The starting design was a 66-residue minibinder that laid two helices across a stretch of strand and loop on its target, the DNA repair enzyme methylated-DNA--[protein]-cysteine S-methyltransferase from Parabacteroides. All structures here were computed, and every change in binding was a prediction rather than a measurement.

Target sequence: MKDSVSIQIKEIRPDELSAYCHGLTITYGCATSLFGPLLVAYVPDGICYLSFVDDNLEEQLKELKNSWPGATLSPETQQQTQTLLSLLQETNSEIPILSVCLSGTDLQRQVWKALLQVHKGETTSYTQIAQTVGRPKAVRAVASAIGKNPVSWIIPCHRILHKDGSLSGYRWNAKRKQQLLDWERTK

Starting binder sequence: NSEKERILRFLYREMRKVLRSQRRLSDAFSKSRGKISEEDYQEAADALDKEFNVLMKLYEEVEEAQ

Backbone model:
Amino acid sequence: MKDSVSIQIKEIRPDELSAYCHGLTITYGCATSLFGPLLVAYVPDGICYLSFVDDNLEEQLKELKNSWPGATLSPETQQQTQTLLSLLQETNSEIPILSVCLSGTDLQRQVWKALLQVHKGETTSYTQIAQTVGRPKAVRAVASAIGKNPVSWIIPCHRILHKDGSLSGYRWNAKRKQQLLDWERTK
Amino acid sequence: NSEKERILRFLYREMRKVLRSQRRLSDAFSKSRGKISEEDYQEAADALDKEFNVLMKLYEEVEEAQ
């Protein structure tokens, strides 16, 4: 099963973050997806945040602000996020390129990039991701990095399961994770 | 300052109400098994999204006031 989008990654290393945030404006907004409301945020280099919103909006906004210290937050127009949703929900006829901008530790960025190799319709384990990033003894640290994935759905942390196949997801409730996996299997 | 915080809490609470409506809409559409058309779903979703973003813009304007 093939993915419908191409992902380009811009990485901001920790020692670059302060300079990157100088004069930075983050645009953000909420939109209704087939699987519930999303909070989405953008920097000039691409999508910097995407997560489903449950009863934790205040915590998500603080997380966003803390990830880009000193940046100004500004509401975006509904059009940019509607275009993104049409691409994620596969209602666009072109094969698009999505730009994503990630900041985090070296391990976090390595883990998040490894998640992109788990394609639509596939799943794998936390242990397998730890092996892929060359840290087979550090499964807990890898799981923590997966949990801090700032751009859910696009970086497919929902495709990572426990070895017994169970759906354990702190950023995702089990019902939503299963709904998205089922939807992806129907092409 | 105290009135500013009260207004921000009110706006935040209104935004949470809209989020619950958005969640209920997505759930209802999924459970409808096609009885809710995609067009009706999208129209409702667009209205709720607009409402949320208006509230969010007001929240930012109040937070930056003074």

The binder's first helix rested on target Pro37, Val53 and Leu57, while its second followed the target strand from Tyr28 to Thr32. Both reached the loop from Ser33 to Gly36. Each variant carried substitutions in the binder and was compared with the incumbent, the best design up to that point.

The first variant combined Gln22Tyr and Met56Ile. Gln22, in the first helix, had hydrogen-bonded to target Thr32 and lain against Thr32 and Pro37; Met56, in the second, had covered target Tyr28 and Gly29. The modelled interaction became far weaker, with no reliable placement of the binder. A rigid ring may have crowded position 22, although branched isoleucine could also have fitted poorly.

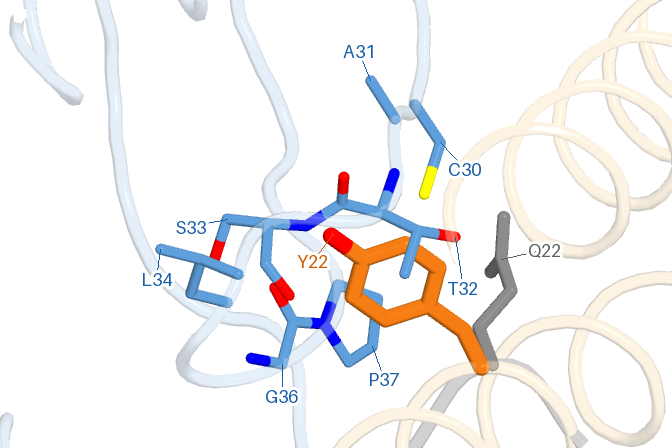
Gln22Tyr overlaid on the earlier pose near target Thr32 and Pro37, with the old side chain gray, the new one orange and target residues blue. Dashes in these pictures mark polar contacts in a single prediction; the discussion ignores those that don't recur across predictions.

Ser26Asp and Tyr41Val addressed the loop from opposite helices. Ser26 had hydrogen-bonded to the backbone of target Ser33 and Gly36, while Tyr41 had bonded to the Ser33 backbone and leaned on Leu34. The pair was expected to hurt severely, and no convincing complex emerged. Aspartate normally cannot donate a hydrogen bond as serine does, and valine lacks tyrosine's reach, so either could have loosened the hold on the loop.

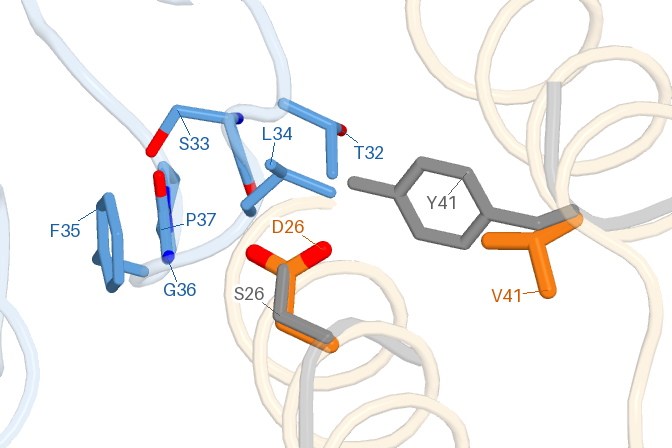
Ser26Asp and Tyr41Val overlaid on the earlier pose beside target Ser33, Leu34 and Gly36.

Next came Met15Asn with Asp49Asn. Met15 had only grazed target Leu57, whereas Asp49, midway along the second helix, had sat against target Ala31 and Thr32, hydrogen-bonding to Gln82 and to the backbone and side chain of Thr32. The modelled interface deteriorated sharply, leaving the binder's position uncertain. Exchanging an acceptor oxygen for an amide nitrogen may have disrupted those bonds, though asparagine at 15 could also have destabilized its helix.

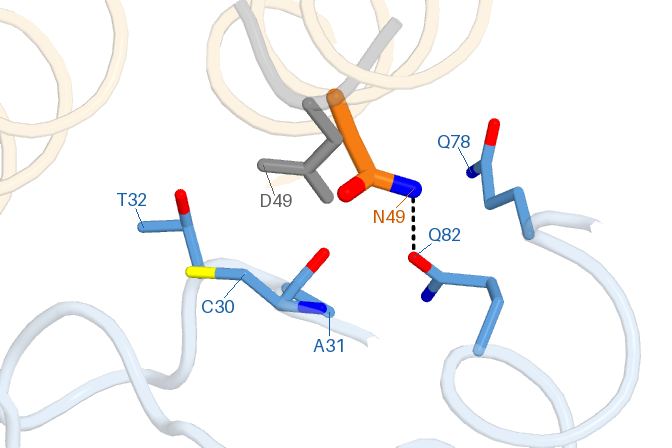
Asp49Asn near target Ala31, Thr32 and Gln82.

Gln22Tyr was then paired with Arg23Tyr. Gln22 had contacted target Thr32 and Pro37, and Arg23 had lain on Pro37 while forming a salt bridge with target Asp55. Predicted binding was much weaker, without a dependable pose. Tyrosine at 22 had now appeared in two poor variants, which suggested crowding without proving it.

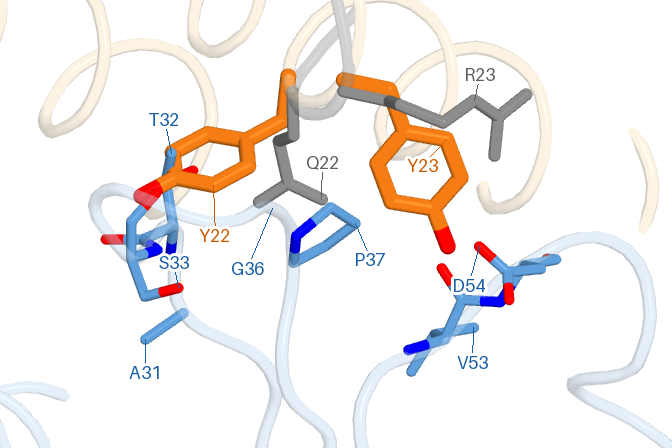
Gln22Tyr and Arg23Tyr overlaid on the earlier pose near target Thr32, Pro37 and Asp54.

Another variant joined Arg23Gln to Met56Leu, replacing the arginine that reached target Pro37 and Asp55 and the methionine over target Tyr28 and Gly29. The modelled interaction got stronger, and this became the incumbent. Gln23 kept Pro37 and traded the salt bridge for a hydrogen bond to target Arg176, while Leu56 retained Tyr28. Binder Gln42 also gained a bond to target Gln82. A neutral amide plausibly suited the vicinity of Arg176 better than another positive charge, but the leucine's share could not be separated.

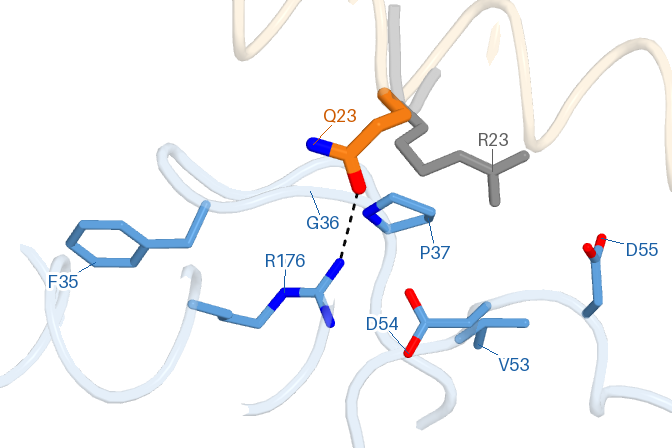
Arg23Gln among target Pro37, Asp55 and Arg176.

Gln22Met and Glu38Phe followed. Gln22 had rested on target Thr32 and Pro37, with a hydrogen bond to the former; Glu38, early in the second helix, had no lasting target contact. The modelled interface improved, and both substitutions entered the incumbent. Met22 preserved the packing without the bond, and Phe38 reached target Leu34 and Thr91. Binder Leu19 gained target Cys30, and binder Leu56 and Glu60 gained target Pro75. Added nonpolar coverage probably outweighed the losses, which included the bonds to target Gln82 and the touch of binder Met15 on target Leu57.

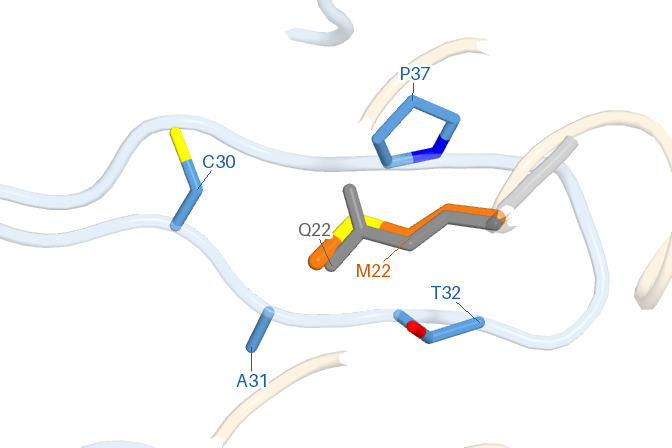
Gln22Met beside target Thr32 and Pro37.

Tyr12Leu was tested with Asp49Glu. Tyr12, in the first helix, had covered target Leu57 and Glu58 and bonded to the Glu58 backbone; Asp49 still held target Ala31 and Thr32. These substitutions were expected to hurt. Leu12 kept only its packing on Glu58, and Glu49 preserved the hydrogen bonds but no longer nestled against Thr32. The incumbent's salt bridge from binder Arg16 to target Asp55 also disappeared, as did the bond from binder Ser26 to target Gly36. A shorter side chain at one site and a longer one at the other may have shifted the fit.

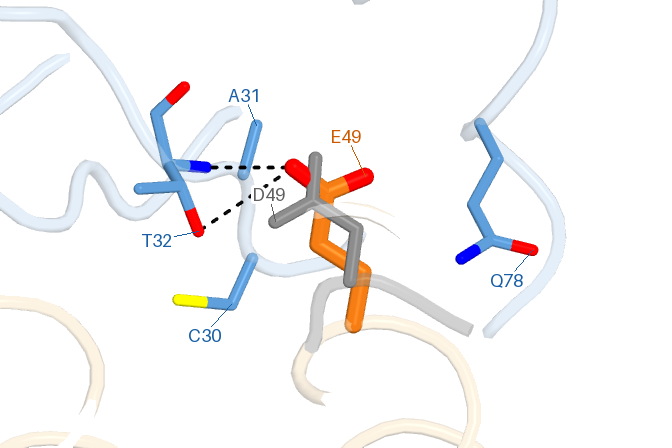
Asp49Glu next to target Ala31 and Thr32.

Tyr41Phe and Lys57Gln both lay in the second helix. In the incumbent, Tyr41 had contacted target Thr32 and Leu34 and bonded to the backbone of Ser33 and Leu34, while Lys57 had merely brushed target Pro75. The modelled interaction was essentially unchanged, and the incumbent stayed. Phe41 lay against Ser33 and Leu34 without hydrogen bonds, and Gln57 settled onto Pro75. The ring perhaps mattered more than its hydroxyl, unless the new contacts masked a loss.

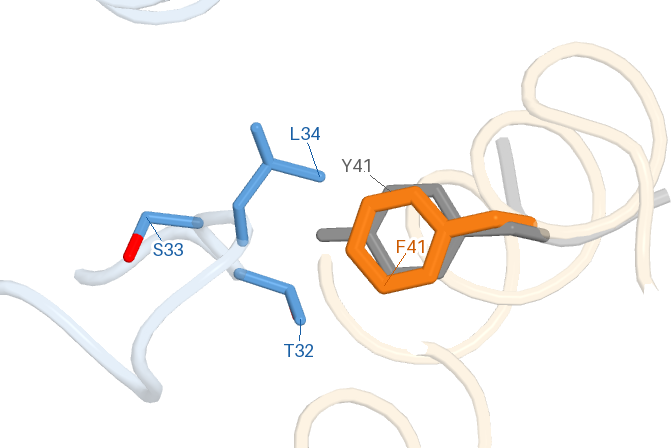
Tyr41Phe beside target Thr32, Ser33 and Leu34.

Met22Asn with Asp49Leu altered two neighbours of target Thr32: Met22 had also touched Pro37, and Asp49 had supplied hydrogen bonds while contacting Ala31. The modelled interface deteriorated drastically, and no credible arrangement was found. Leucine's side chain could not replace those bonds, and the short, polar asparagine probably covered less surface than methionine.

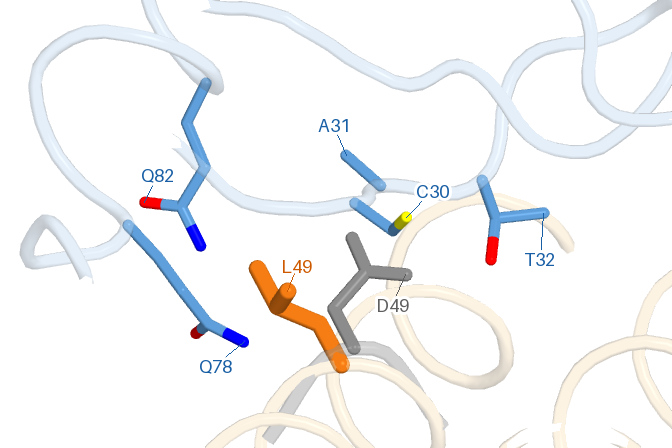
Asp49Leu overlaid on the earlier pose near target Ala31 and Thr32.

Gln23Tyr came with Leu48Gln. Gln23 had linked target Pro37 and Arg176, while Leu48, in the second helix, had scarcely met target Thr32. The modelled interaction weakened. Tyr23 only skimmed its two target neighbours, and Gln48 remained marginal. Loss of the Arg176 hydrogen bond was a likely cause, though removing leucine might have disturbed the binder's own packing.

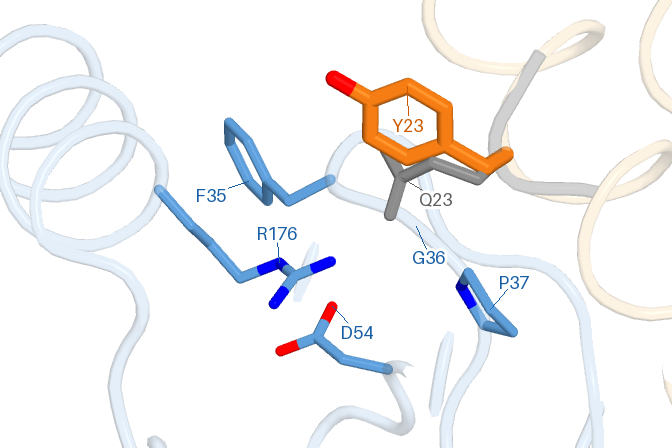
Gln23Tyr near target Pro37 and Arg176.

Tyr41His was combined with Asp49Glu, changing the ring that bonded to the target's Ser33 and Leu34 backbone and the carboxylate that bonded to Thr32. This combination was expected to hurt greatly. His41 retained only packing on Leu34, while Glu49 stayed on target Ala31 but bonded to Gln82 instead of Thr32. Giving up the loop and strand hydrogen bonds together probably cost more than Gln82 could repay.

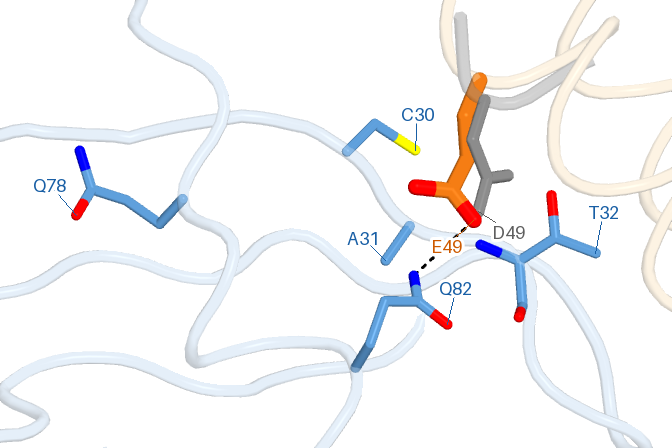
Asp49Glu among target Ala31, Thr32 and Gln82.

Further along the second helix came Phe52Met and Asn53Gln. Phe52 had spanned target Cys30 and Leu57, and Asn53 had rested on target Gln78. Predicted binding held about level, so neither was kept. Met52 retained only Cys30, while the longer Gln53 bonded to the backbone of target Pro75 and touched Glu76 and Thr77. Gains at one position may have balanced losses at the other.

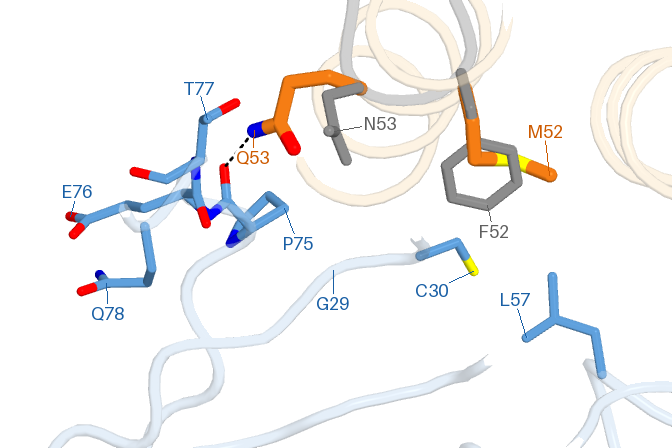
Phe52Met and Asn53Gln near target Cys30, Leu57 and Pro75 to Gln78.

Met22Pro and Glu60Lys replaced the methionine on target Thr32 and Pro37 and the glutamate that bonded to target Tyr28 and lay on Pro75. The modelled interaction became far weaker, with no trustworthy pose. Proline lacks the backbone hydrogen needed within a helix and may have bent it, while the charge reversal could have broken the Tyr28 bond.

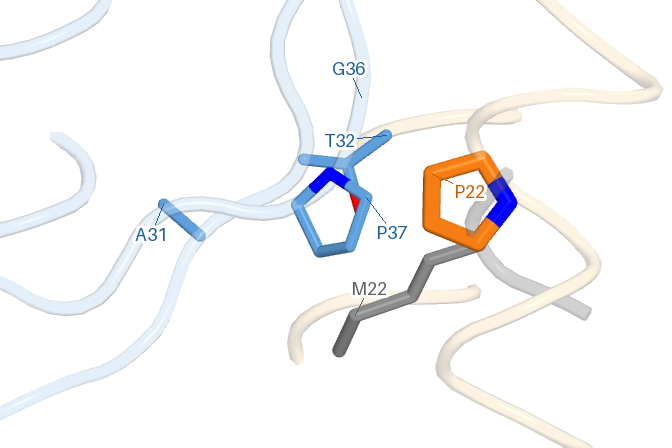
Met22Pro beside target Thr32 and Pro37.

Leu19Ser accompanied Gln23Tyr in the first helix. Leu19 had sat among target Cys30, Pro37, Val53 and Leu57, and Gln23 had contacted Pro37 and Arg176. The modelled interface deteriorated so much that the binder could not be placed with confidence. Tyrosine at 23 had done less harm with Leu48Gln, which pointed toward serine leaving this hydrophobic patch unfilled.

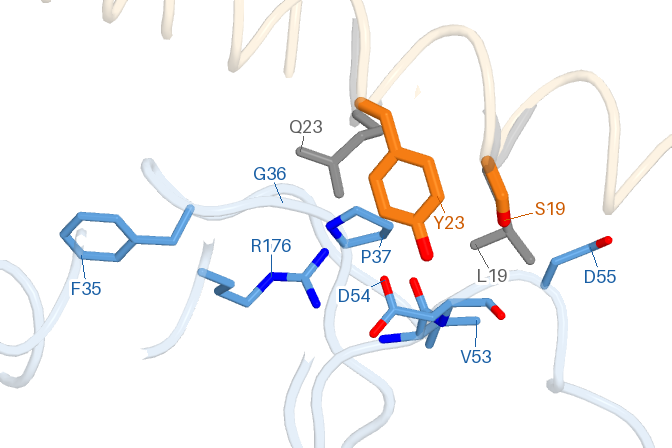
Leu19Ser and Gln23Tyr overlaid on the earlier pose near target Pro37, Val53 and Arg176.

Ser26Asp was also tried with Phe52Trp. Ser26 had bonded to the backbone of target Ser33 and Gly36, and Phe52 had covered target Cys30 and Leu57. The expected harm was large, and no reliable complex formed in the model. Both variants containing Asp26 had fared this way, consistent with a charge being unwelcome against the loop, although tryptophan's bulk could have contributed.

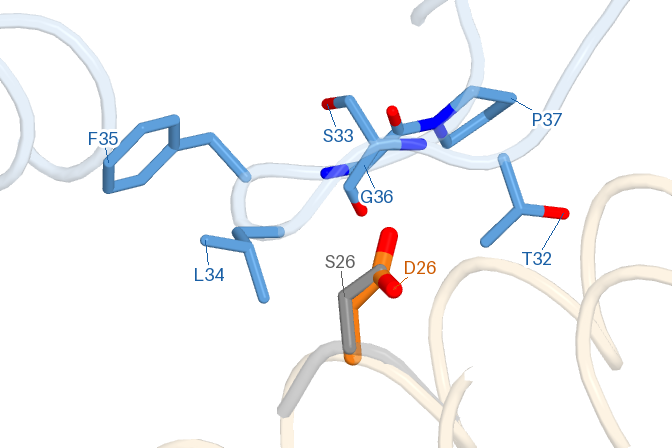
Ser26Asp overlaid on the earlier pose beside target Ser33 and Gly36.

Phe38Tyr and Asp49Thr changed the ring on target Leu34 and Thr91 and the aspartate on target Ala31 and Thr32. The modelled interaction got weaker. Tyr38 kept Thr91 but lost Leu34, and Thr49 maintained the hydrogen bonds to Thr32 while losing its packing there. Reduced close contact may explain the decline, which a new backbone bond from binder Ala45 to Thr32 did not offset.

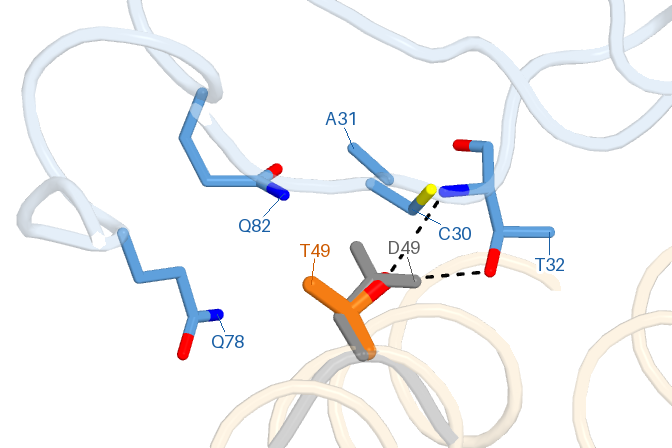
Asp49Thr near target Ala31 and Thr32.

The overall best design therefore carried Gln22Met, Arg23Gln, Glu38Phe and Met56Leu. Its interface was modelled with confidence, and its predicted binding was far stronger than that of the start.

Final binder sequence: NSEKERILRFLYREMRKVLRSMQRLSDAFSKSRGKISFEDYQEAADALDKEFNVLLKLYEEVEEAQ

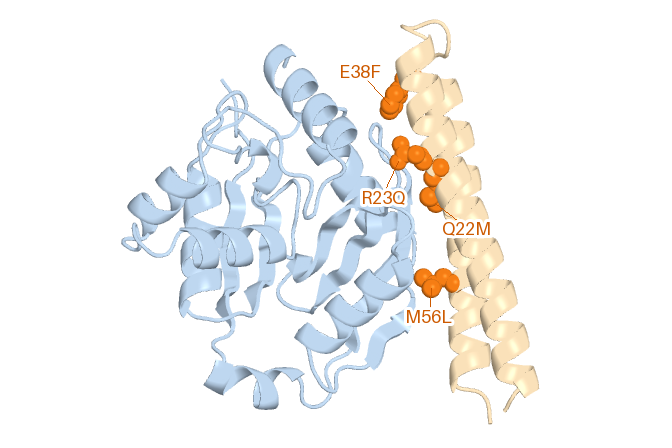
The final complex, with the target pale blue, the binder pale orange and side chains that differ from the start as orange spheres.

For this target, the predictions favored nonpolar coverage around a precisely bonded strand and loop, with the caution that substitutions were always tested in pairs. The hydrophobic side chains were binder Leu19 and Phe52 over target Cys30 and Leu57, flexible Met22 on Thr32 and Pro37, Phe38 on Leu34 and Thr91, and Leu56 on Tyr28 and Pro75. Position 41 suited tyrosine or phenylalanine against target Leu34.

The favored polar contacts joined binder Asp49 to target Thr32, small Ser26 to the loop backbone, neutral Gln23 to Arg176, Tyr12 to the Glu58 backbone and Glu60 to Tyr28. Every variant that replaced Asp49 fared worse, even when its hydrogen bonds survived. The predictions also argued against a small polar residue at 19, tyrosine at 22 or 23, asparagine or proline at 22, and aspartate at 26.